The target is an acetyltransferase from Pseudomonas.

Target sequence: MPDRGRPHGRGSGHLIHRPLATAPDPDDASPDHCWLMRRDLTAAIPLAPWPPGVTCVSLTPRHSLQAHSLLTQSHLLEDGQWLHHPDWLDAFEHNPEFDRSRCFVAIDSDRVVGVITCWTSAFIKDLAVYPDYRNRGIGAALLHHLFVHLKRCGEAAVDLKVMENNQVARRLYEKSDLSYVARLAVMRN

Starting minibinder sequence: MSDSDYYQTEAALEQLAIQFYESGMSAEEYLRRFEASPLAERFSEADREQLARRVRRIEEKMRR

Folding the sequences together gives this model.
């Protein structure tokens, strides 16, 4: 469980706090909260190198079956049915926020090992890296590739959400210069 | 972001953005009606701001 303890959060009404500069202590991480995080894109963005043998290409239908498989594996703990590949692809590409130019896959030896998708609103929808490829810098490289692209498109910032108890992802985002903006209660109903 | 527990919150925002798109309303009108509705009280201020950004960006895309 990731995170640092919350300095505030008791009292009247919501348990939600305004954003903090640093994350809560891992022992205080709540499974009922997530964070909106944001990266400023107005300053220069340092490039992150790709691991040897890994390339980045657009997420096109050609790679969509493998990207779908990777995303479904990343959500194995969800209750309910995942859309099978054709229905998922149709829903994804027909979403009014869809923008193919903001969706990328990392390829190693013709295999999709990572995926990042981003809405036209500059909100990162999904970021997943195949477990055997984690800790090789692929997640950071995907993020930085997207940041450079979004800056080139004129975006001043990019947002994402991350569960408070997802310390691995939060550490990646912190290292990628995202800042915490708001603590949010997860809507269960 | 990839954590399944936030999925229901994001699914709700995605459905509202789709509803806007299908409504034919301007972003301003849709957001005014949303903010006046009891449904808006179920979202944090940050999520309501996210919805507004998404709806306005969809509108901009449609005008192209």

All structures and outcomes here are computed predictions, and no affinity has been measured.

## Variant 1

The starting design, our first reference, receives A12L, Y21L and R54K. Binder Ala12 has no steady contact, Tyr21 rests on target Pro96, and Arg54 lies against target Glu97, Ser121 and Phe123. Would you expect these mutations to loosen the binder's hold?

Yes, the predicted hold is far looser. Lys54 forms a salt bridge with target Glu97 but leaves Phe123, and Leu21 only grazes Pro96. The binder shifts, breaking its Glu14 bridge to target Lys125. Lost packing may outweigh the new charge pair.

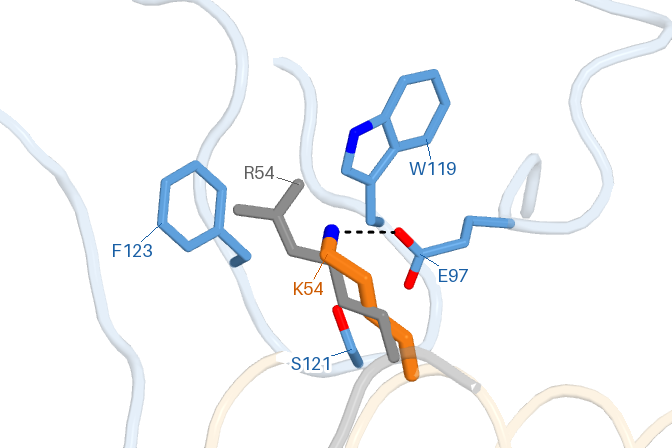
R54K near target Glu97, Ser121 and Phe123, with the old side chain gray, the new one orange and target residues blue. These views use one predicted model apiece and draw its polar contacts as dashes; the text counts only contacts that most of the models share.

## Variant 2

D5H, R54S and R57L replace binder Asp5, which brushes target Val186, and two arginines in helix 4. Besides Arg54's contacts, Arg57 packs against target Thr120 and Ser121, hydrogen-bonds to Thr120's backbone and pairs with Glu155. For binding, is this an upgrade or a downgrade?

A large predicted downgrade, with no reliable placement on the target. Losing both arginines plausibly removes too much reach and positive charge.

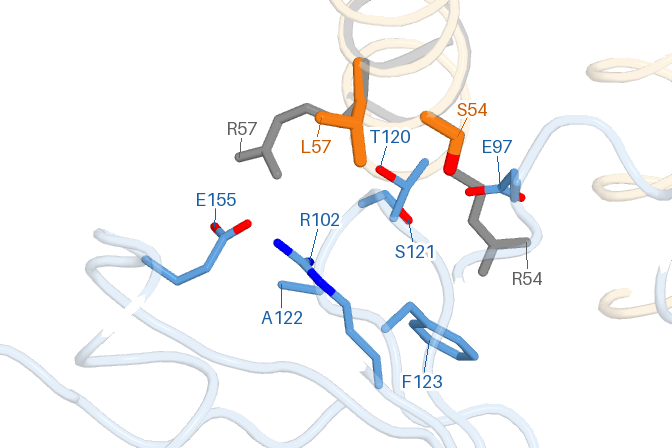
R54S and R57L near target Glu97, Thr120 and Glu155, with the variant overlaid on the reference pose.

## Variant 3

Y6H, L13M and Y21W all fall in helix 1. Binder Tyr6 skims target Cys34, Lys161 and Val186, Leu13 skims Lys161, and Tyr21 covers Pro96. Does the variant gain or lose affinity?

Neither; predicted affinity is about unchanged. In a shifted pose, His6 packs against target Lys161 and Met163, and Trp21 still covers Pro96. Aromatic rings stack well on proline, which may explain why tryptophan is tolerated.

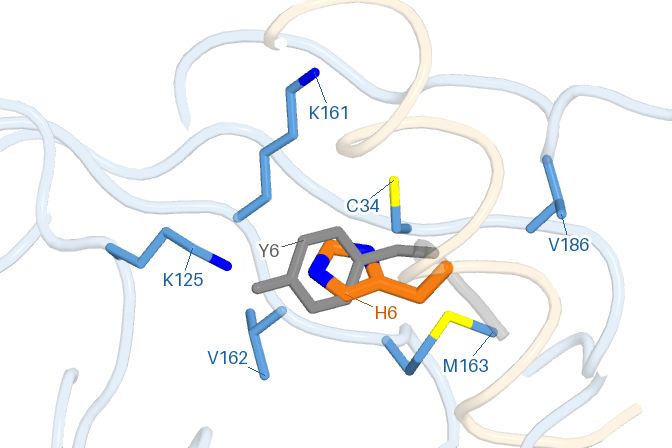
Y6H beside target Lys161, Met163 and Val186.

## Variant 4

This variant combines D5F, E10W and R42L. Binder Glu10 lies against target Phe123 and forms a salt bridge with Lys161, while Asp5 is peripheral and Arg42 has no steady partner. Is the set affinity-enhancing, affinity-reducing or neutral?

Affinity-reducing, by prediction. The pose moves, and Trp10 packs against target Phe123 and Lys161 but cannot pair with the lysine's charge. Bulk seems a poor substitute for that bridge.

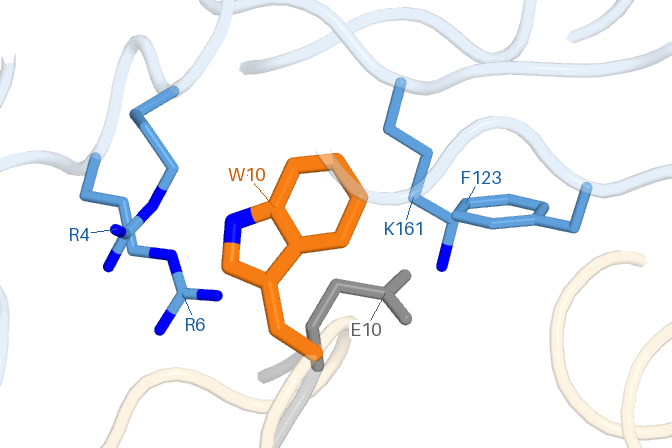
E10W beside target Phe123 and Lys161.

## Variant 5

E45P, D47Y and K61N alter helix 4. Binder Glu45 grazes target Arg18, Asp47 pairs with target Lys161, and Lys61 hydrogen-bonds to the backbone of target Pro96 and Phe98. Should the hold loosen?

Yes, it loosens in the model. The binder shifts, with Tyr47 hydrogen-bonding to target Lys161 and packing on Leu184. The shorter Asn61 bonds to target Thr120 in place of the Pro96–Phe98 backbone. These neutral bonds may be worth less than the charged ones they replace.

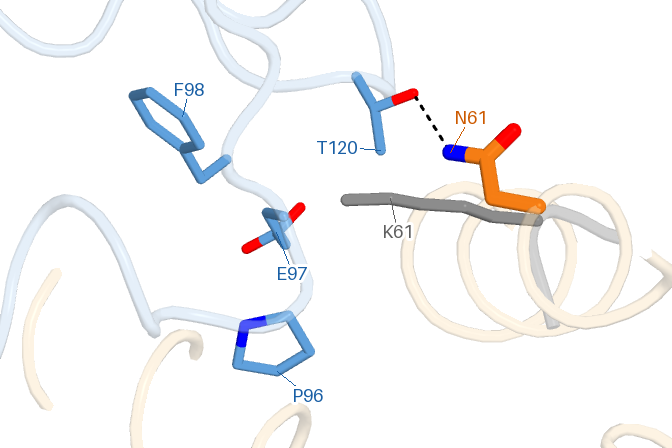
K61N near target Pro96, Phe98 and Thr120.

## Variant 6

Next come R42N, F43R and R53Y. Binder Arg42 and Phe43 make no lasting target contact. Arg53 pairs with target Asp159, although it also sits near the positive Arg38. Is this an upgrade or a downgrade for binding?

A steep computed downgrade, leaving no trustworthy pose. Tyrosine cannot keep the salt bridge, and replacing the hydrophobic Phe43 might also unsettle the binder's own fold.

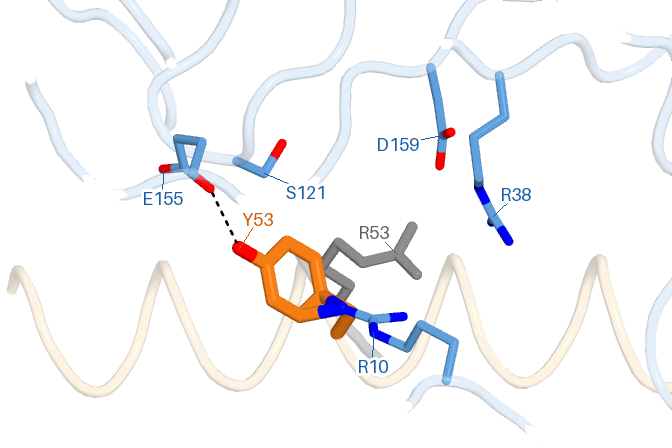
R53Y near target Arg38 and Asp159.

## Variant 7

E10Q, L13P and R57F replace binder Glu10, partner of target Lys161; Leu13, which brushes that lysine; and Arg57, partner of target Glu155. Is affinity gained or lost?

Predicted affinity falls sharply, and the binder cannot be placed with confidence. Neither salt bridge is possible now, and a proline within helix 1 is likely to disrupt it. Any of these could contribute.

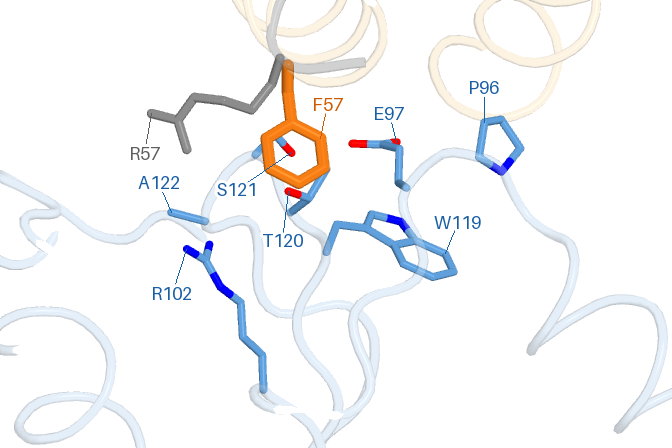
R57F near target Arg102, Thr120 and Ser121, with the variant overlaid on the reference pose.

## Variant 8

Consider Y6M, L13A and E14R. Binder Tyr6 and Leu13 touch the target lightly around Lys161, while Glu14 packs against target Lys125 and pairs with its charge. Would you class these mutations as enhancing, reducing or neutral for affinity?

Strongly reducing, the prediction says. Met6 packs against target Lys161, but Arg14 only grazes target Asn95, and binder Arg54 leaves target Ser121 as the pose shifts. Repulsion between Arg14 and target Lys125 is a plausible cause.

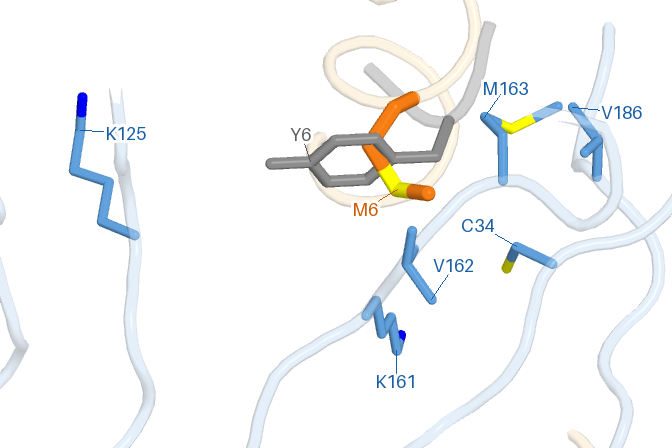
Y6M beside target Cys34, Lys161 and Met163.

## Variant 9

Q8R, R42F and A46E affect the margins. Binder Gln8 brushes target Met187 and Asn189, Arg42 has no steady contact, and Ala46 skims target Leu36, Ala182 and Leu184. Would you expect a looser hold?

Yes, the modelled hold is much looser. Glu46 packs against target Ala182, while Arg8 and Phe42 find no steady partner. A charge may sit poorly on this nonpolar patch, but the contacts do not explain so large a loss.

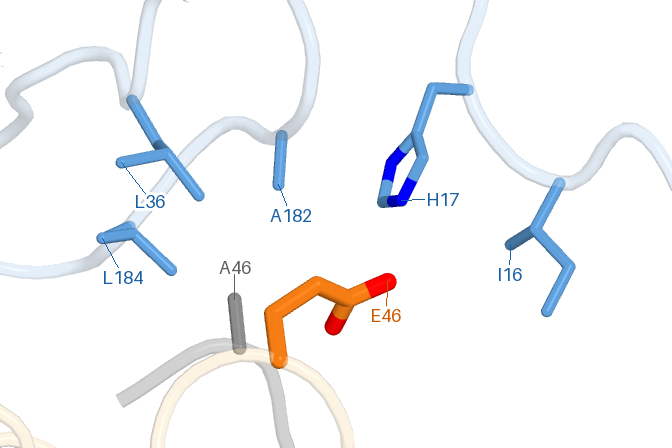
A46E near target Leu36, Ala182 and Leu184.

## Variant 10

Here the mutations are M1S, T9K and I58V. Binder Met1 makes no steady contact, Thr9 grazes target Met187, and Ile58 packs against target Pro96 and Glu97. Is binding upgraded or downgraded?

Downgraded, as computed. The pose shifts and Lys9 loses touch with the target, while Val58 keeps the isoleucine's partners. These small contact changes leave the cause unclear.

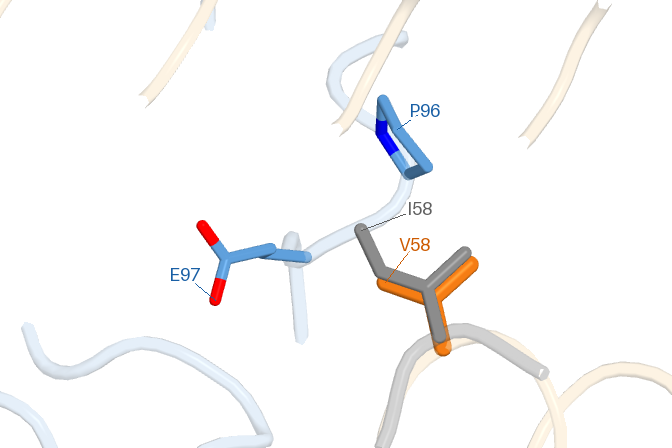
I58V against target Pro96 and Glu97.

## Variant 11

M1S and D3R change binder residues with no steady contact, and Q50T replaces a glutamine that hydrogen-bonds to target Asp159. Does affinity rise or fall?

Neither; it is predicted to stay about level. Thr50 trades that bond for packing against target Phe123. As the binder shifts, its Ser2 and Tyr6 bond to the backbone of target Pro31 and Lys161, respectively, while its Glu14 loses the bridge to target Lys125. Gains and losses may cancel.

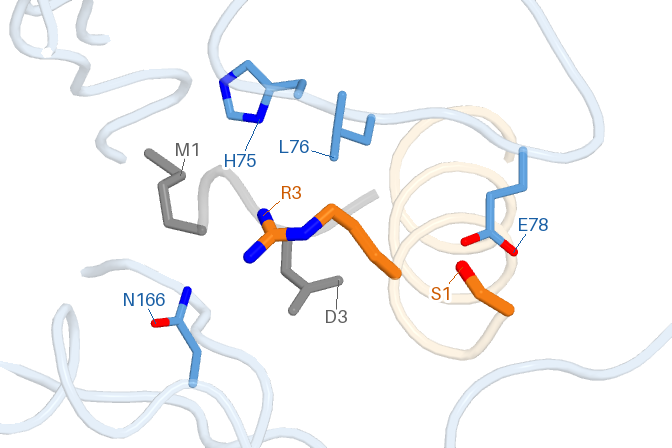
M1S and D3R near target His75 and Glu78, with the reference binder overlaid on the new pose.

## Variant 12

Now take D3F, A46S and I58Y. Binder Asp3 has no steady partner, Ala46 skims the patch around target Leu184, and Ile58 sits on target Pro96 and Glu97. Is the effect on affinity enhancing, reducing or neutral?

Heavily reducing in the prediction, with no dependable pose. Tyrosine may be too bulky for position 58, though the other mutations could share responsibility.

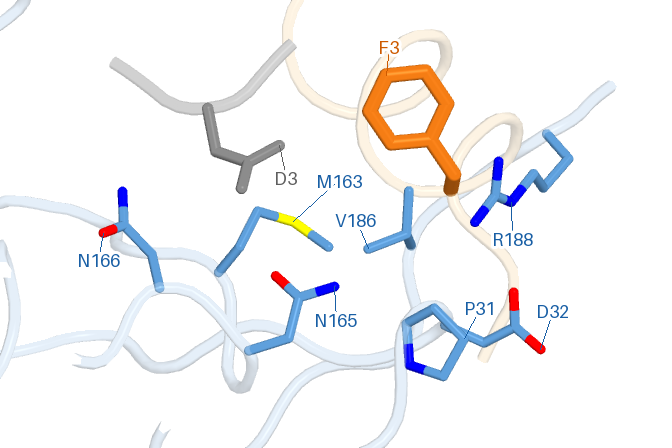
D3F near target Pro31, Asp32 and Met163, with the variant overlaid on the reference pose.

## Variant 13

A17V, I58V and K61R all face one target loop. Binder Ala17 grazes its Pro96 and Glu97, Ile58 packs against both, and Lys61 bonds to its backbone at Pro96 and Phe98. Will the hold loosen?

No, the predicted hold tightens, and this variant becomes the reference. Val17 packs against target Glu97 and Val58 against Pro96, while Arg61 keeps the Phe98 bond and rests on Thr120. In the shifted pose, binder residues 5, 6 and 9 also engage the target more closely. I58V appeared in the poorer variant 10 too, so A17V or K61R seems the likelier source of the gain.

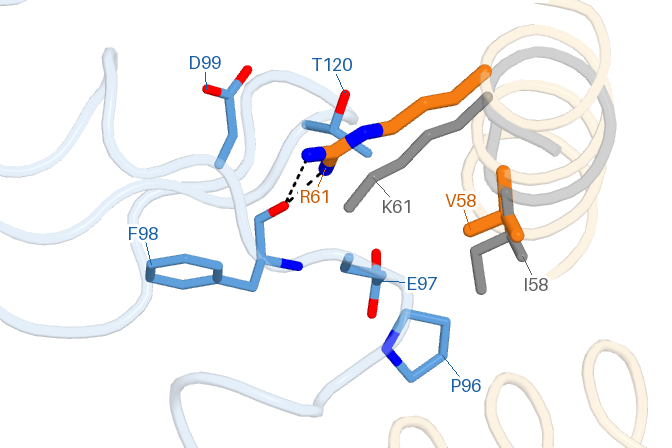
K61R and I58V beside target Pro96, Glu97, Phe98 and Thr120.

## Variant 14

The new reference receives D5S, Y6H and I18T. Binder Asp5 now packs against target Val186 and Arg188. Tyr6 contacts target Cys34, Lys161 and Met163, bonding to Lys161's backbone, and Ile18 rests on target Pro96. Is this an upgrade or a downgrade?

Neither; it is a sideways move in predicted binding. All three positions lose most or all of their contact, while the shifted binder's Glu14 gains packing against target Trp119. The contacts do not fully explain this tolerance.

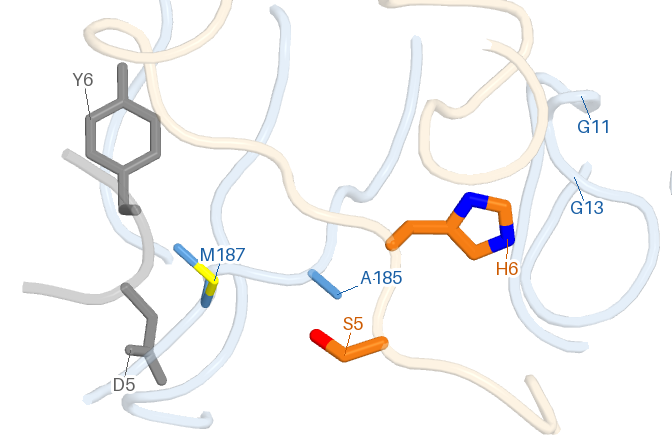
Y6H and D5S near target Ala185 and Met187, with the reference binder overlaid on the new pose.

## Variant 15

Q8N, V17L and R42K are conservative swaps. Binder Gln8 brushes target residues 187–189, Val17 packs against target Glu97, and Arg42 grazes target Met187. Does the variant gain or lose affinity?

Neither, as modelled. Leu17 keeps the Glu97 contact, suggesting that either aliphatic side chain fits. A shift also takes binder Arg53 away from target Arg38, with no evident net benefit.

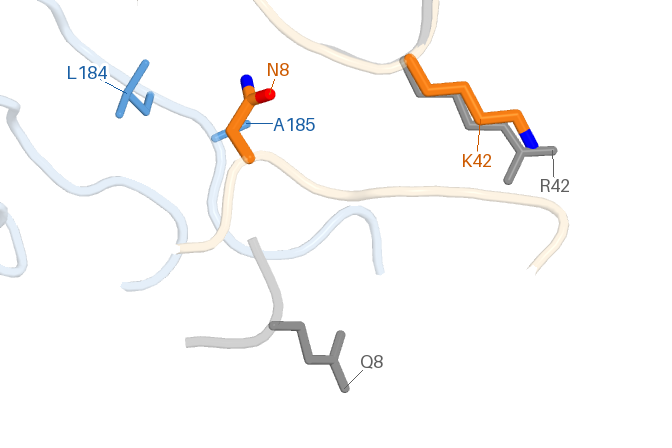
Q8N and R42K near target Leu184 and Ala185, with the reference binder overlaid on the new pose.

## Variant 16

R42K joins Q50S and R57A. Binder Arg42 grazes target Met187, Gln50 contacts target Leu36 and Asp159, and Arg57 engages target Thr120, Ser121 and Glu155. Is the combination affinity-enhancing, affinity-reducing or neutral?

It is predicted to reduce affinity. In the shifted pose, Ser50 only brushes target Phe123. Ala57 still packs against Thr120 and Ser121 but lacks the backbone bond and salt bridge. Since variant 11 tolerates losing Gln50, the missing arginine is the stronger suspect.

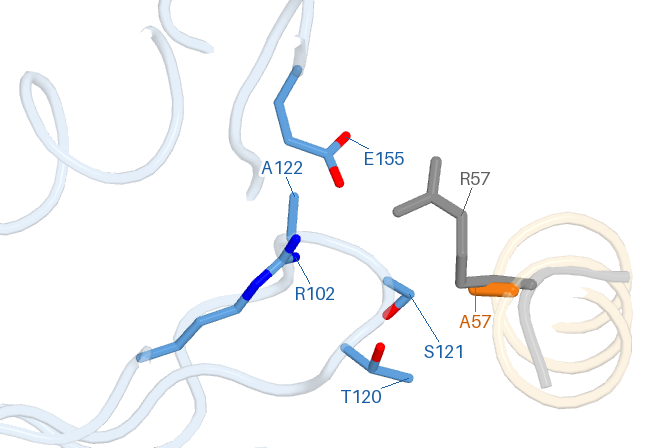
R57A near target Thr120, Ser121 and Glu155.

## Variant 17

S2K, D47E and R57L replace binder Ser2, which has no steady contact; Asp47, paired with target Lys161; and Arg57, which pairs with target Glu155 but also lies near Arg102. Would you expect the hold to loosen?

Yes, the computed hold loosens greatly. Lys2 gains packing against target Pro31, and Glu47 keeps its bridge while reaching Leu184. Leu57, however, retains only Ser121. Arginine's polar contacts apparently matter more than relief from the neighbouring positive charge.

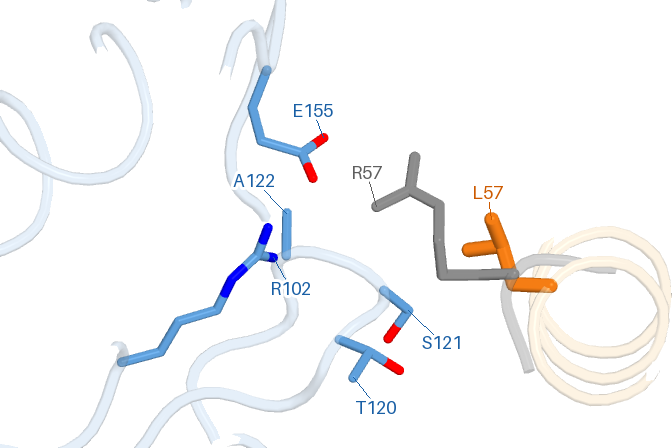
R57L near target Arg102, Ser121 and Glu155.

## Variant 18

This variant carries Y6F, T9Q and S44A. Binder Tyr6 sits against target Cys34, Lys161 and Met163, bonding to Lys161's backbone. Thr9 packs against target Met187 and bonds to its backbone, and Ser44 grazes target Leu184. For binding, is this an upgrade or a downgrade?

A predicted upgrade, and the new reference. Phe6 gives up the hydrogen bond but adds target Val186, which Gln9 also reaches while keeping its Met187 bond. Binder Ala44 and Ala46 now pack against target Leu184. Binder Glu10's packing moves from target Phe123 to Lys161, and binder Gln50 picks up Phe123. Fuller coverage of nonpolar surface probably helps, though no single mutation can be credited.

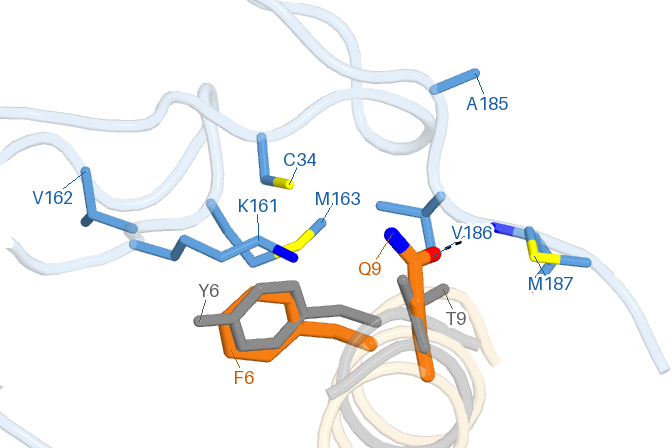
Y6F and T9Q beside target Cys34, Met163, Val186 and Met187.

## What the target wants

The best design is variant 18, which carries Y6F, T9Q, A17V, S44A, I58V and K61R. It is predicted to bind better than the start, with a confidently modelled interface.

Final sequence: MSDSDFYQQEAALEQLVIQFYESGMSAEEYLRRFEASPLAERFAEADREQLARRVRRVEERMRR

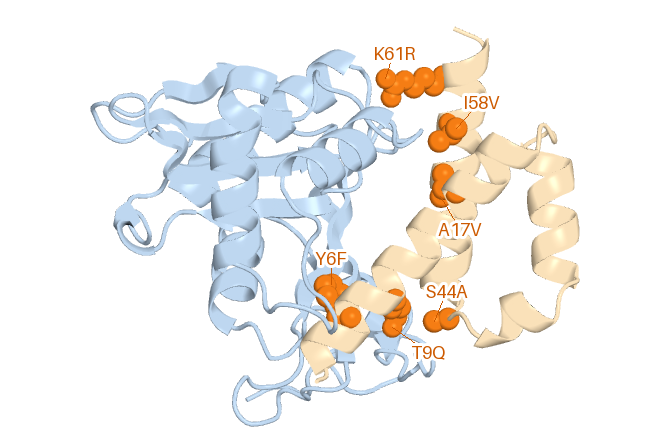
The whole final complex, with the target pale blue, the binder pale orange and side chains that differ from the start as orange spheres.

The predictions favor complementary charges on binder helices 1 and 4, although every mutation was tried in company. Acidic binder residues 10 and 47 meet target Lys161, and Glu14 meets target Lys125. Binder arginines 53, 54 and 57 pair with target Asp159, Glu97 and Glu155, respectively. Arg57 has the most support, since every variant lacking it fares worse.

Around target Pro96 and Glu97, the models favor aliphatic side chains at binder positions 17 and 58, an aromatic ring at 21, and a long basic residue at 61 to reach the target's Phe98 backbone. Binder Phe6, Gln9 and the alanines at 44 and 46 suit the nonpolar surface of target Cys34, Met163 and Leu184–Met187.

The predictions argue against neutralising or reversing the paired charges and, more tentatively, against proline within helix 1, a bulky ring at binder position 58 or a charge at 46.